# Mutations along the interface of a minibinder and a FlgN family protein

A lysine stood out in the largely hydrophobic binding site, reaching to the binder's backbone to donate a hydrogen bond. It belonged to the target, a FlgN family protein from Paenibacillus.

Target sequence: MSFEALLDTMTELNEIHNSLLELAEQKRHVLIHNQVEQLMQIVTKENKMLKRIGELEQQRVEVTGAFLMEKGYKPNPRVTVSDLTKILFNIEDKKLLLDKQKQLAAAIRKLRELNRVNQQMIEHSLAYIDYSLDLIVGPPEDEFVYKNPQAGASGPKRQGMFDSRA

Starting binder: DEEERRRERERFKRKFEEMKEKLEKLKAILAAVEEFEEEEEGEEEDENRLIQAKLRFAIIILQAALPINEFEELIFTFLEEFLQ

The two are predicted to dock like this:
Amino acid sequence: MSFEALLDTMTELNEIHNSLLELAEQKRHVLIHNQVEQLMQIVTKENKMLKRIGELEQQRVEVTGAFLMEKGYKPNPRVTVSDLTKILFNIEDKKLLLDKQKQLAAAIRKLRELNRVNQQMIEHSLAYIDYSLDLIVGPPEDEFVYKNPQAGASGPKRQGMFDSRA
Amino acid sequence: DEEERRRERERFKRKFEEMKEKLEKLKAILAAVEEFEEEEEGEEEDENRLIQAKLRFAIIILQAALPINEFEELIFTFLEEFLQ
């Protein structure tokens, strides 16, 4: 009962991470082509899905705790998939859990990589906009919270709007 | 190494906070520029509209980064550890 609920929760987490990945691919396209209106729609959908991930993560902790209690253990919010495989006796249940682990981990890795690419494109766009605004508005008086060039990552930087650099 | 992962998380969090601060500053600048438009006339109004368009674009681009940062915080906090 609780074990099936755990597997179902992990499946839902995997599905929503794949949906975020599709949005991240669309985001890359609209960033390349400066489609601002579509970008706003994507961000709104992303925020809704991130809220759902938070809800599913709470659910995962709850069903994992219930499963632990069924097996005679105290609930532990820091238990891992590796720990759970050690208390599962049924080999088929172990395989099911490990398959869900692999699917979800792979989806997360793909999404993190595409997000990294999108973050770099965003930082490059901001540096160009900051340069344009500095030409019109002029640099801020002082005390720009700066700092550090790594903020723009390998691309230079986002603080150009108030500070020539960054 | 665990120390390097911790340093990477700190840099990521710092970048995220810097973006949020910049977003709030840009919103304040846009509000001030919008107030000037209501009092100005003629050719200065056209220049003001160009500045507003650029500010709005920068705000939208910064907002597009926020979901990326929120996802990383969710993963760092819970899910990455569980999937060990």

The 84-residue binder engaged the target mainly through its second helix. Each mutant was made from the incumbent, the best design so far, and compared with it. All structures and binding changes were computed, and none was checked by experiment.

## Glu21 to Asp, Ile60 to Leu, Leu79 to Trp, Glu81 to Ile

Versus the starting design, this mutant was predicted to bind about equally well, and it was not kept. Leu79 had touched target Ile108, whereas the larger Trp79 also reached Leu13, His17, Glu57 and Leu104. Leu60 added target Leu39, Ile81 gave up a salt bridge to target Arg78, and Asp21 stayed off the interface. Gains and losses may have cancelled.

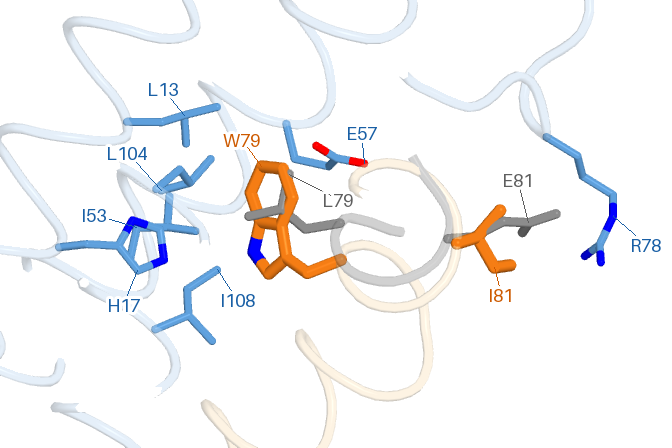
Leu79 to Trp and Glu81 to Ile (old side chains gray, new orange), with target residues including His17, Arg78 and Ile108 in blue. Each close-up shows one of several predicted models, with close polar atoms joined by dashes; the text counts only contacts that most of the models share.

## Leu55 to His, Ala64 to Val

With these mutations, modelled binding dropped. Ala64 had rested on target Leu39 and accepted the backbone hydrogen bond from target Lys27. Val64 did neither, and the binder took a different pose, although His55 hydrogen-bonded to target Ser132. The branched valine may have been too bulky for so close an approach.

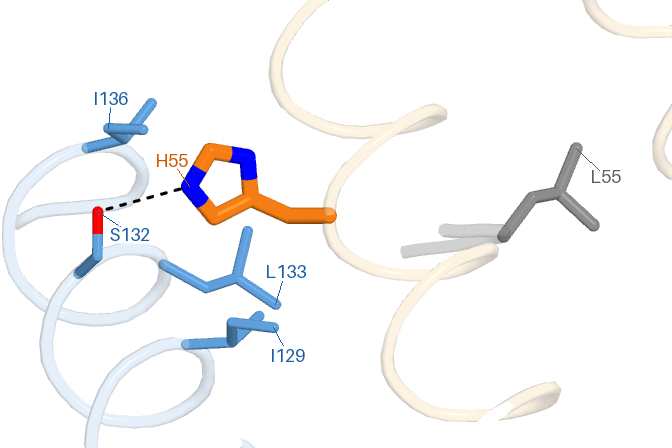
Leu55 to His beside target Ile129, Ser132, Leu133 and Ile136.

## Glu18 to Pro, Lys25 to Arg, Phe57 to Leu, Leu74 to Ile

This mutant's complex was predicted to be about as tight as the incumbent's, and the incumbent stayed. Leu57 covered target Val36 and Ile129 as phenylalanine had, suggesting that this patch needed no ring. Ile74 kept target Ile53 but lost Leu50, while Pro18 and Arg25 had little or no contact.

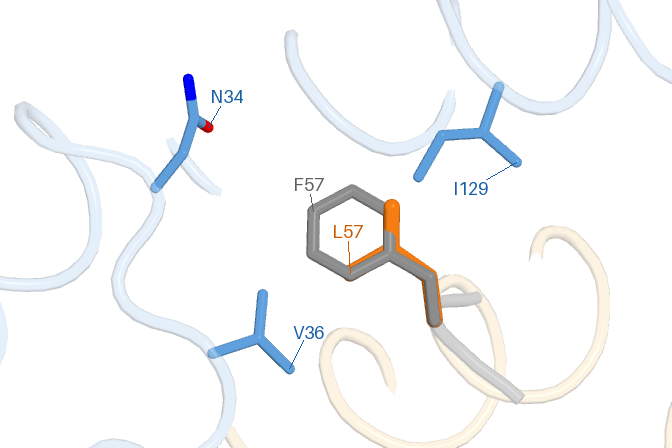
Phe57 to Leu with target Asn34, Val36 and Ile129.

## Phe78 to Asn, Glu81 to Tyr

For this pair, computed binding held, and neither mutation was adopted. The small, polar Asn78 largely lost the phenylalanine's contact with target Glu57. Tyr81 traded the salt bridge for packing against target Arg78 and Thr80, which may have compensated.

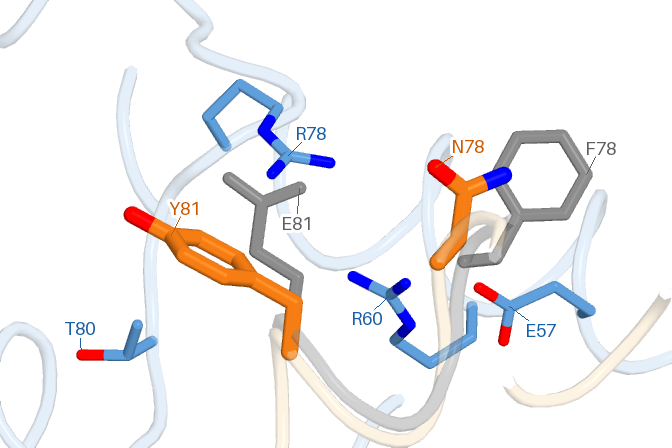
Phe78 to Asn and Glu81 to Tyr near target Glu57, Arg60, Arg78 and Thr80.

## Phe71 to Leu, Glu73 to Gln, Phe78 to Ile, Glu81 to His

Carrying these mutations, the binder was essentially unchanged in predicted binding and was set aside. Leu71 left target His17 and Arg112 but sat among target Leu20, Leu50 and Leu111, a natural setting for an aliphatic side chain. His81 hydrogen-bonded to the backbone of target Arg78, Ile78 still met target Glu57, and Gln73 made no lasting contact.

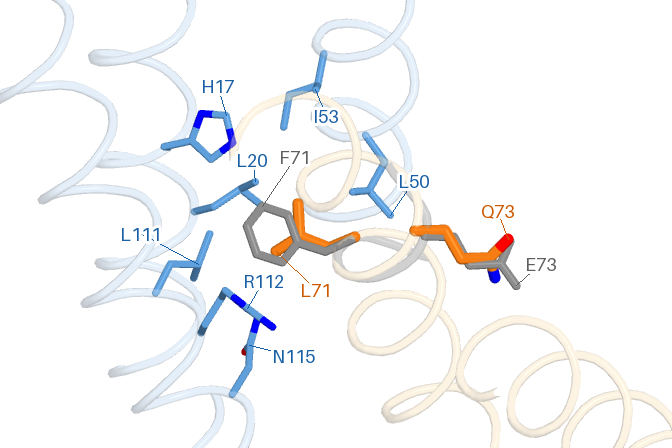
Phe71 to Leu and Glu73 to Gln with target Leu20, Leu50 and Leu111.

## Met19 to Tyr, Ile68 to Asn

This mutant was expected to be about as good a binder as the incumbent, which remained. Ile68 had lain against target Asn115, Asn118 and Gln119. Asn68 kept the first of these and hydrogen-bonded to target Lys27, fitting the polar surroundings. Tyr19 added hydrogen bonds to target Gln119 and Glu123, which perhaps only repaid the cost of displacing water.

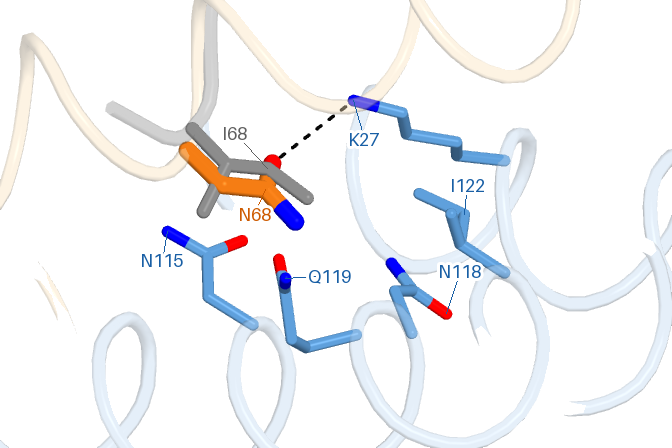
Ile68 to Asn among target Lys27, Asn115, Asn118 and Gln119.

## Lys25 to Ala, Leu55 to Glu, Ile61 to Arg, Ile68 to Ala

When these were tried, modelled binding fell. Ile61 had packed against target Ile122 and Leu126, a poor home for a charge, and in the altered pose Arg61 lay against target Glu37 and Met40. Ala68 lost the isoleucine's contacts, while Glu55 hydrogen-bonded to target Ser132 and Ala25 stayed clear. Losing either isoleucine could have dislodged the helix.

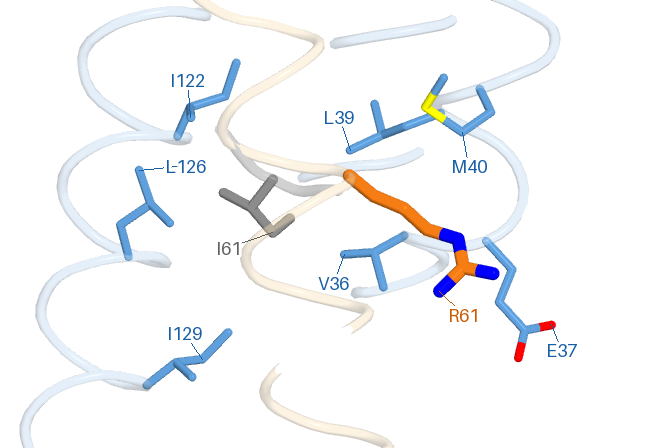
Ile61 to Arg with target Glu37, Met40, Ile122 and Leu126.

## Leu26 to Pro, Phe57 to Ala, Leu62 to Glu, Ile68 to Leu

The resulting complex was predicted to be less tight than the incumbent's. Pro26 lost target Phe162, Ala57 lost target Ile129, and Glu62 only grazed target Leu126. The binder shifted, bringing Leu68 onto target Leu50. Reduced hydrophobic coverage and a proline within the first helix were both plausible causes.

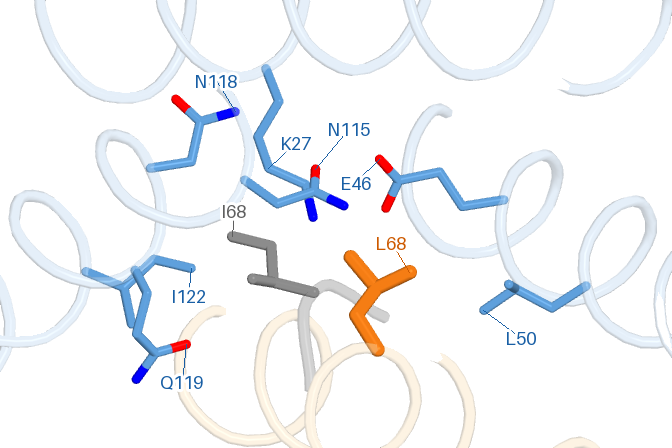
Ile68 to Leu with target Leu50, Asn115, Asn118 and Gln119.

## Met19 to Tyr, Phe71 to Glu, Phe82 to Met, Leu83 to Phe

Here computed binding held, leaving the incumbent in place. Glu71 hydrogen-bonded to target Asn115 but approached the like charge of target Glu46. The pose shifted, and the binder's tail lost its backbone hydrogen bonds to target Val81, Ser82 and Gln101. New bonds from Tyr19 to target Glu123 and from binder Asn69 to target Gln119 may have offset this.

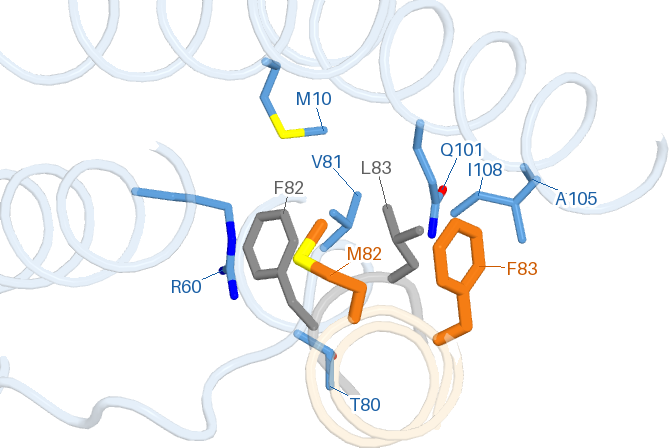
Phe82 to Met and Leu83 to Phe near target Met10, Val81, Gln101 and Ala105.

## Lys22 to Tyr, Ala65 to His

Carrying this pair, the binder was impaired in predicted binding. Tyr22 reduced a salt bridge with target Asp130 to a hydrogen bond. His65 reached target Gln119 as well as Ile122, but the binder shifted and its Pro67 left target Val43 and Glu46. Crowding at position 65 or the lost charge pair could have been responsible.

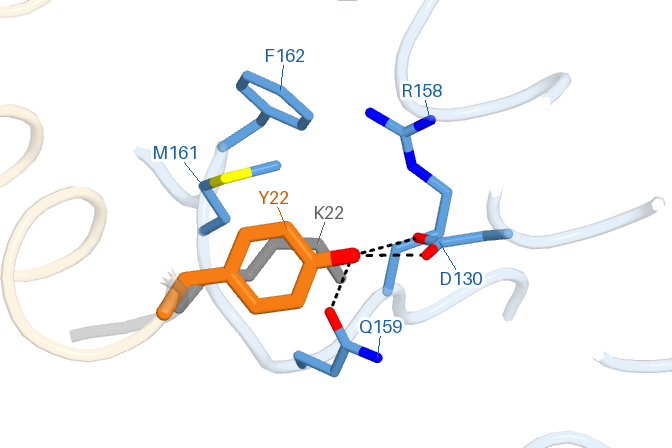
Lys22 to Tyr with target Asp130, Met161 and Phe162.

## Lys54 to Tyr, Ala65 to Gly

Versus the incumbent, this mutant was predicted to be the stronger binder, and both mutations were carried forward. Tyr54 kept the lysine's contacts with target Ser132, Leu133 and Ile136 and added Ile129. A ring plausibly suited this mostly nonpolar patch better than a flexible, charged chain. Gly65 only brushed target Ile122, and binder Glu47 gained a salt bridge to target Arg158. Neither mutation was tested alone.

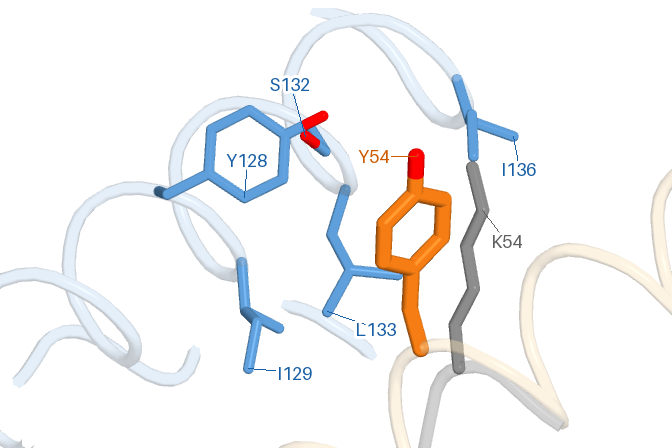
Lys54 to Tyr beside target Ile129, Ser132, Leu133 and Ile136.

## Glu40 to Asp, Pro67 to Tyr

With these mutations in the new incumbent, modelled binding dropped. Tyr67 kept target Glu46 and added Leu50, while Asp40 lost a faint contact with target Arg158. Binder Glu47 lost its salt bridge, and binder Gln63 left target Met40. The proline may have shaped the helix to the site, although the contacts did not establish this.

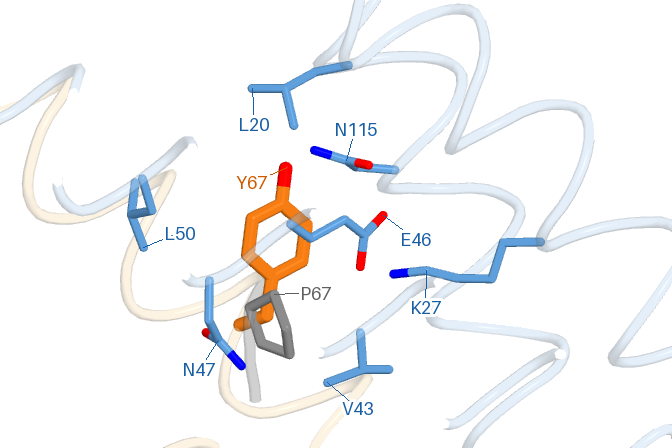
Pro67 to Tyr with target Val43, Glu46 and Leu50.

## Lys22 to Arg, Glu70 to Arg, Phe71 to Leu, Glu81 to His

This complex was predicted to be tighter, and the mutant became the incumbent. In the previous incumbent Lys22 had lain against target Ala166, whereas Arg22 restored the salt bridge to target Asp130. Arg70 and Leu71 both packed against target Leu50, and His81 again bonded to the backbone of target Arg78. Leu71 and His81 had appeared in an earlier neutral mutant, which hinted at a role for the arginines, though the backgrounds differed.

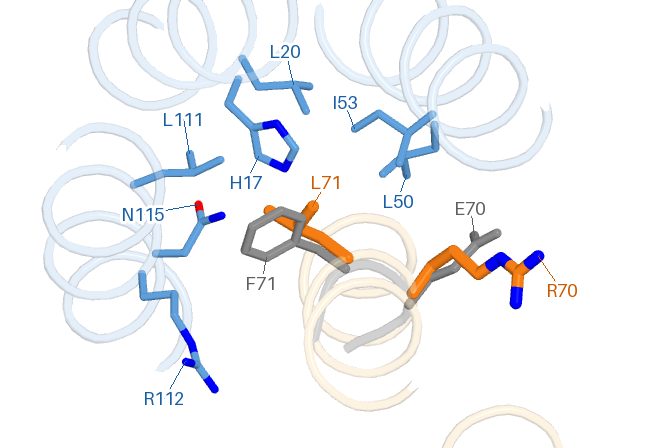
Phe71 to Leu and Glu70 to Arg with target His17, Leu20, Leu50 and Leu111.

## Leu26 to Val, Ile29 to Glu

For these mutations, computed binding worsened. Ile29 had packed against target Met161 and Phe162, and Glu29 made no stable contact, as might be expected of a charge offered to nonpolar side chains. Position 26 was off the interface before and after, although valine could have weakened the helix.

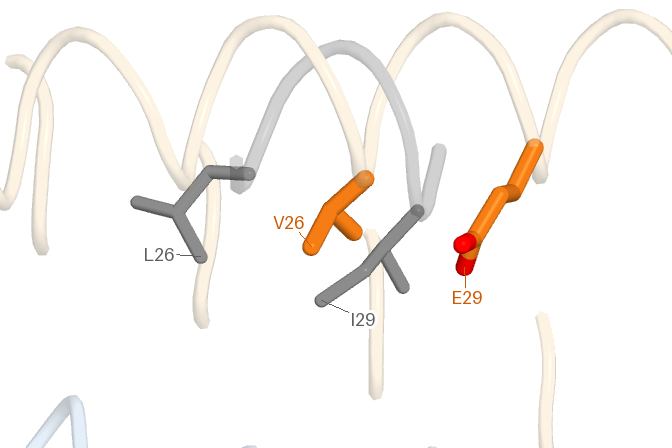
Ile29 to Glu and Leu26 to Val, with the old binder overlaid on the new pose and no target residue close enough to draw.

## Leu26 to Phe, Ala58 to Glu

Carrying this pair, the binder was severely impaired in predicted binding. Ala58 had fitted against target Ile129, whereas Glu58 lay against target Val36 and Ile129 in a different pose. Since Phe26 stayed clear of the target, the larger, charged side chain on this hydrophobic patch was the likelier cause.

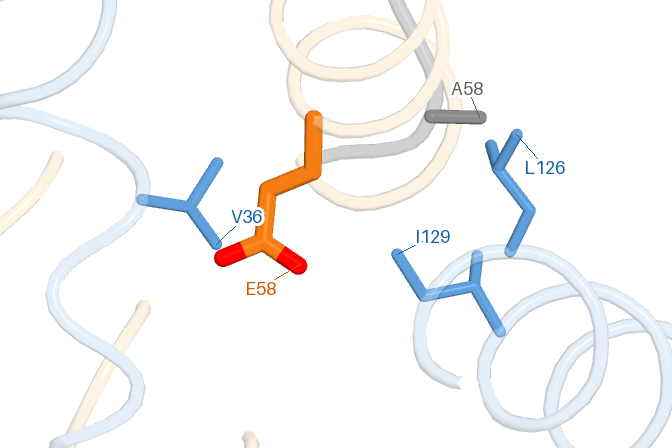
Ala58 to Glu with target Val36, Leu126 and Ile129.

## Arg22 to Tyr, Arg70 to Leu

Versus the incumbent, this mutant was predicted to be the weaker binder. Tyr22 lost the salt bridge to target Asp130, while Leu70 still packed against target Leu50. Both mutants containing Tyr22 had fared worse, consistent with a useful charge pair, though neither isolated it.

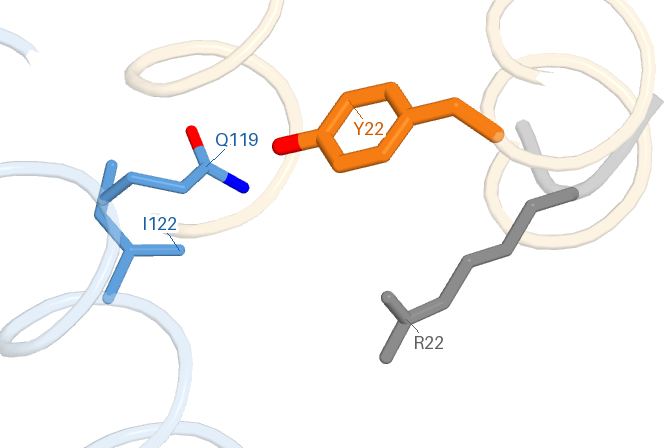
Arg22 to Tyr with target Gln119 and Ile122, the old binder overlaid on the new pose.

## The final design and the target's preferences

The best design by predicted binding carried Lys22 to Arg, Lys54 to Tyr, Ala65 to Gly, Glu70 to Arg, Phe71 to Leu and Glu81 to His. Its interface was modelled with confidence.

Final binder: DEEERRRERERFKRKFEEMKERLEKLKAILAAVEEFEEEEEGEEEDENRLIQAYLRFAIIILQAGLPINRLEELIFTFLEHFLQ

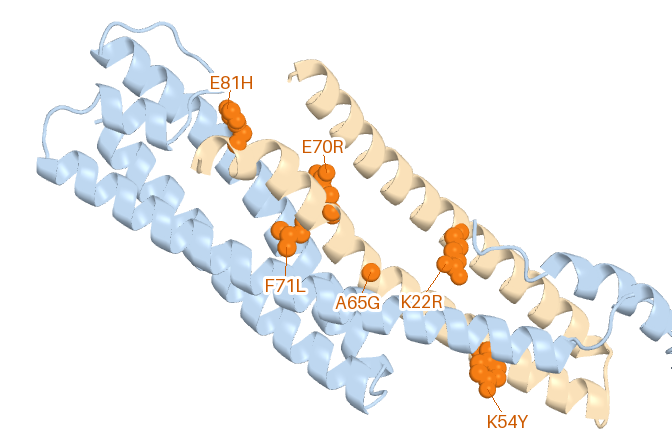
The final complex, with the target pale blue, the binder pale orange and side chains that differ from the start as orange spheres.

The predictions favored a long helix with a mostly hydrophobic face. Around target Ile129, they preferred tyrosine at binder position 54, phenylalanine or leucine at 57, and a small residue at 58. Farther along, they favored Ile61 against target Ile122 and Leu126, small side chains at 64 and 65 near target Lys27 and Ile122, and proline at 67. On the first helix, they favored arginine at 22 opposite target Asp130 and a nonpolar residue at 29.

Binder positions 71 and 78 to 83 contributed much of the remaining interface but tolerated the varied side chains tried, so extra contact there did not ensure a predicted gain. Because mutations always came in groups, the features to avoid remained inferences: charge at 29, 58 or 61, bulk at 64 or 65, and loss of the positive charge at 22.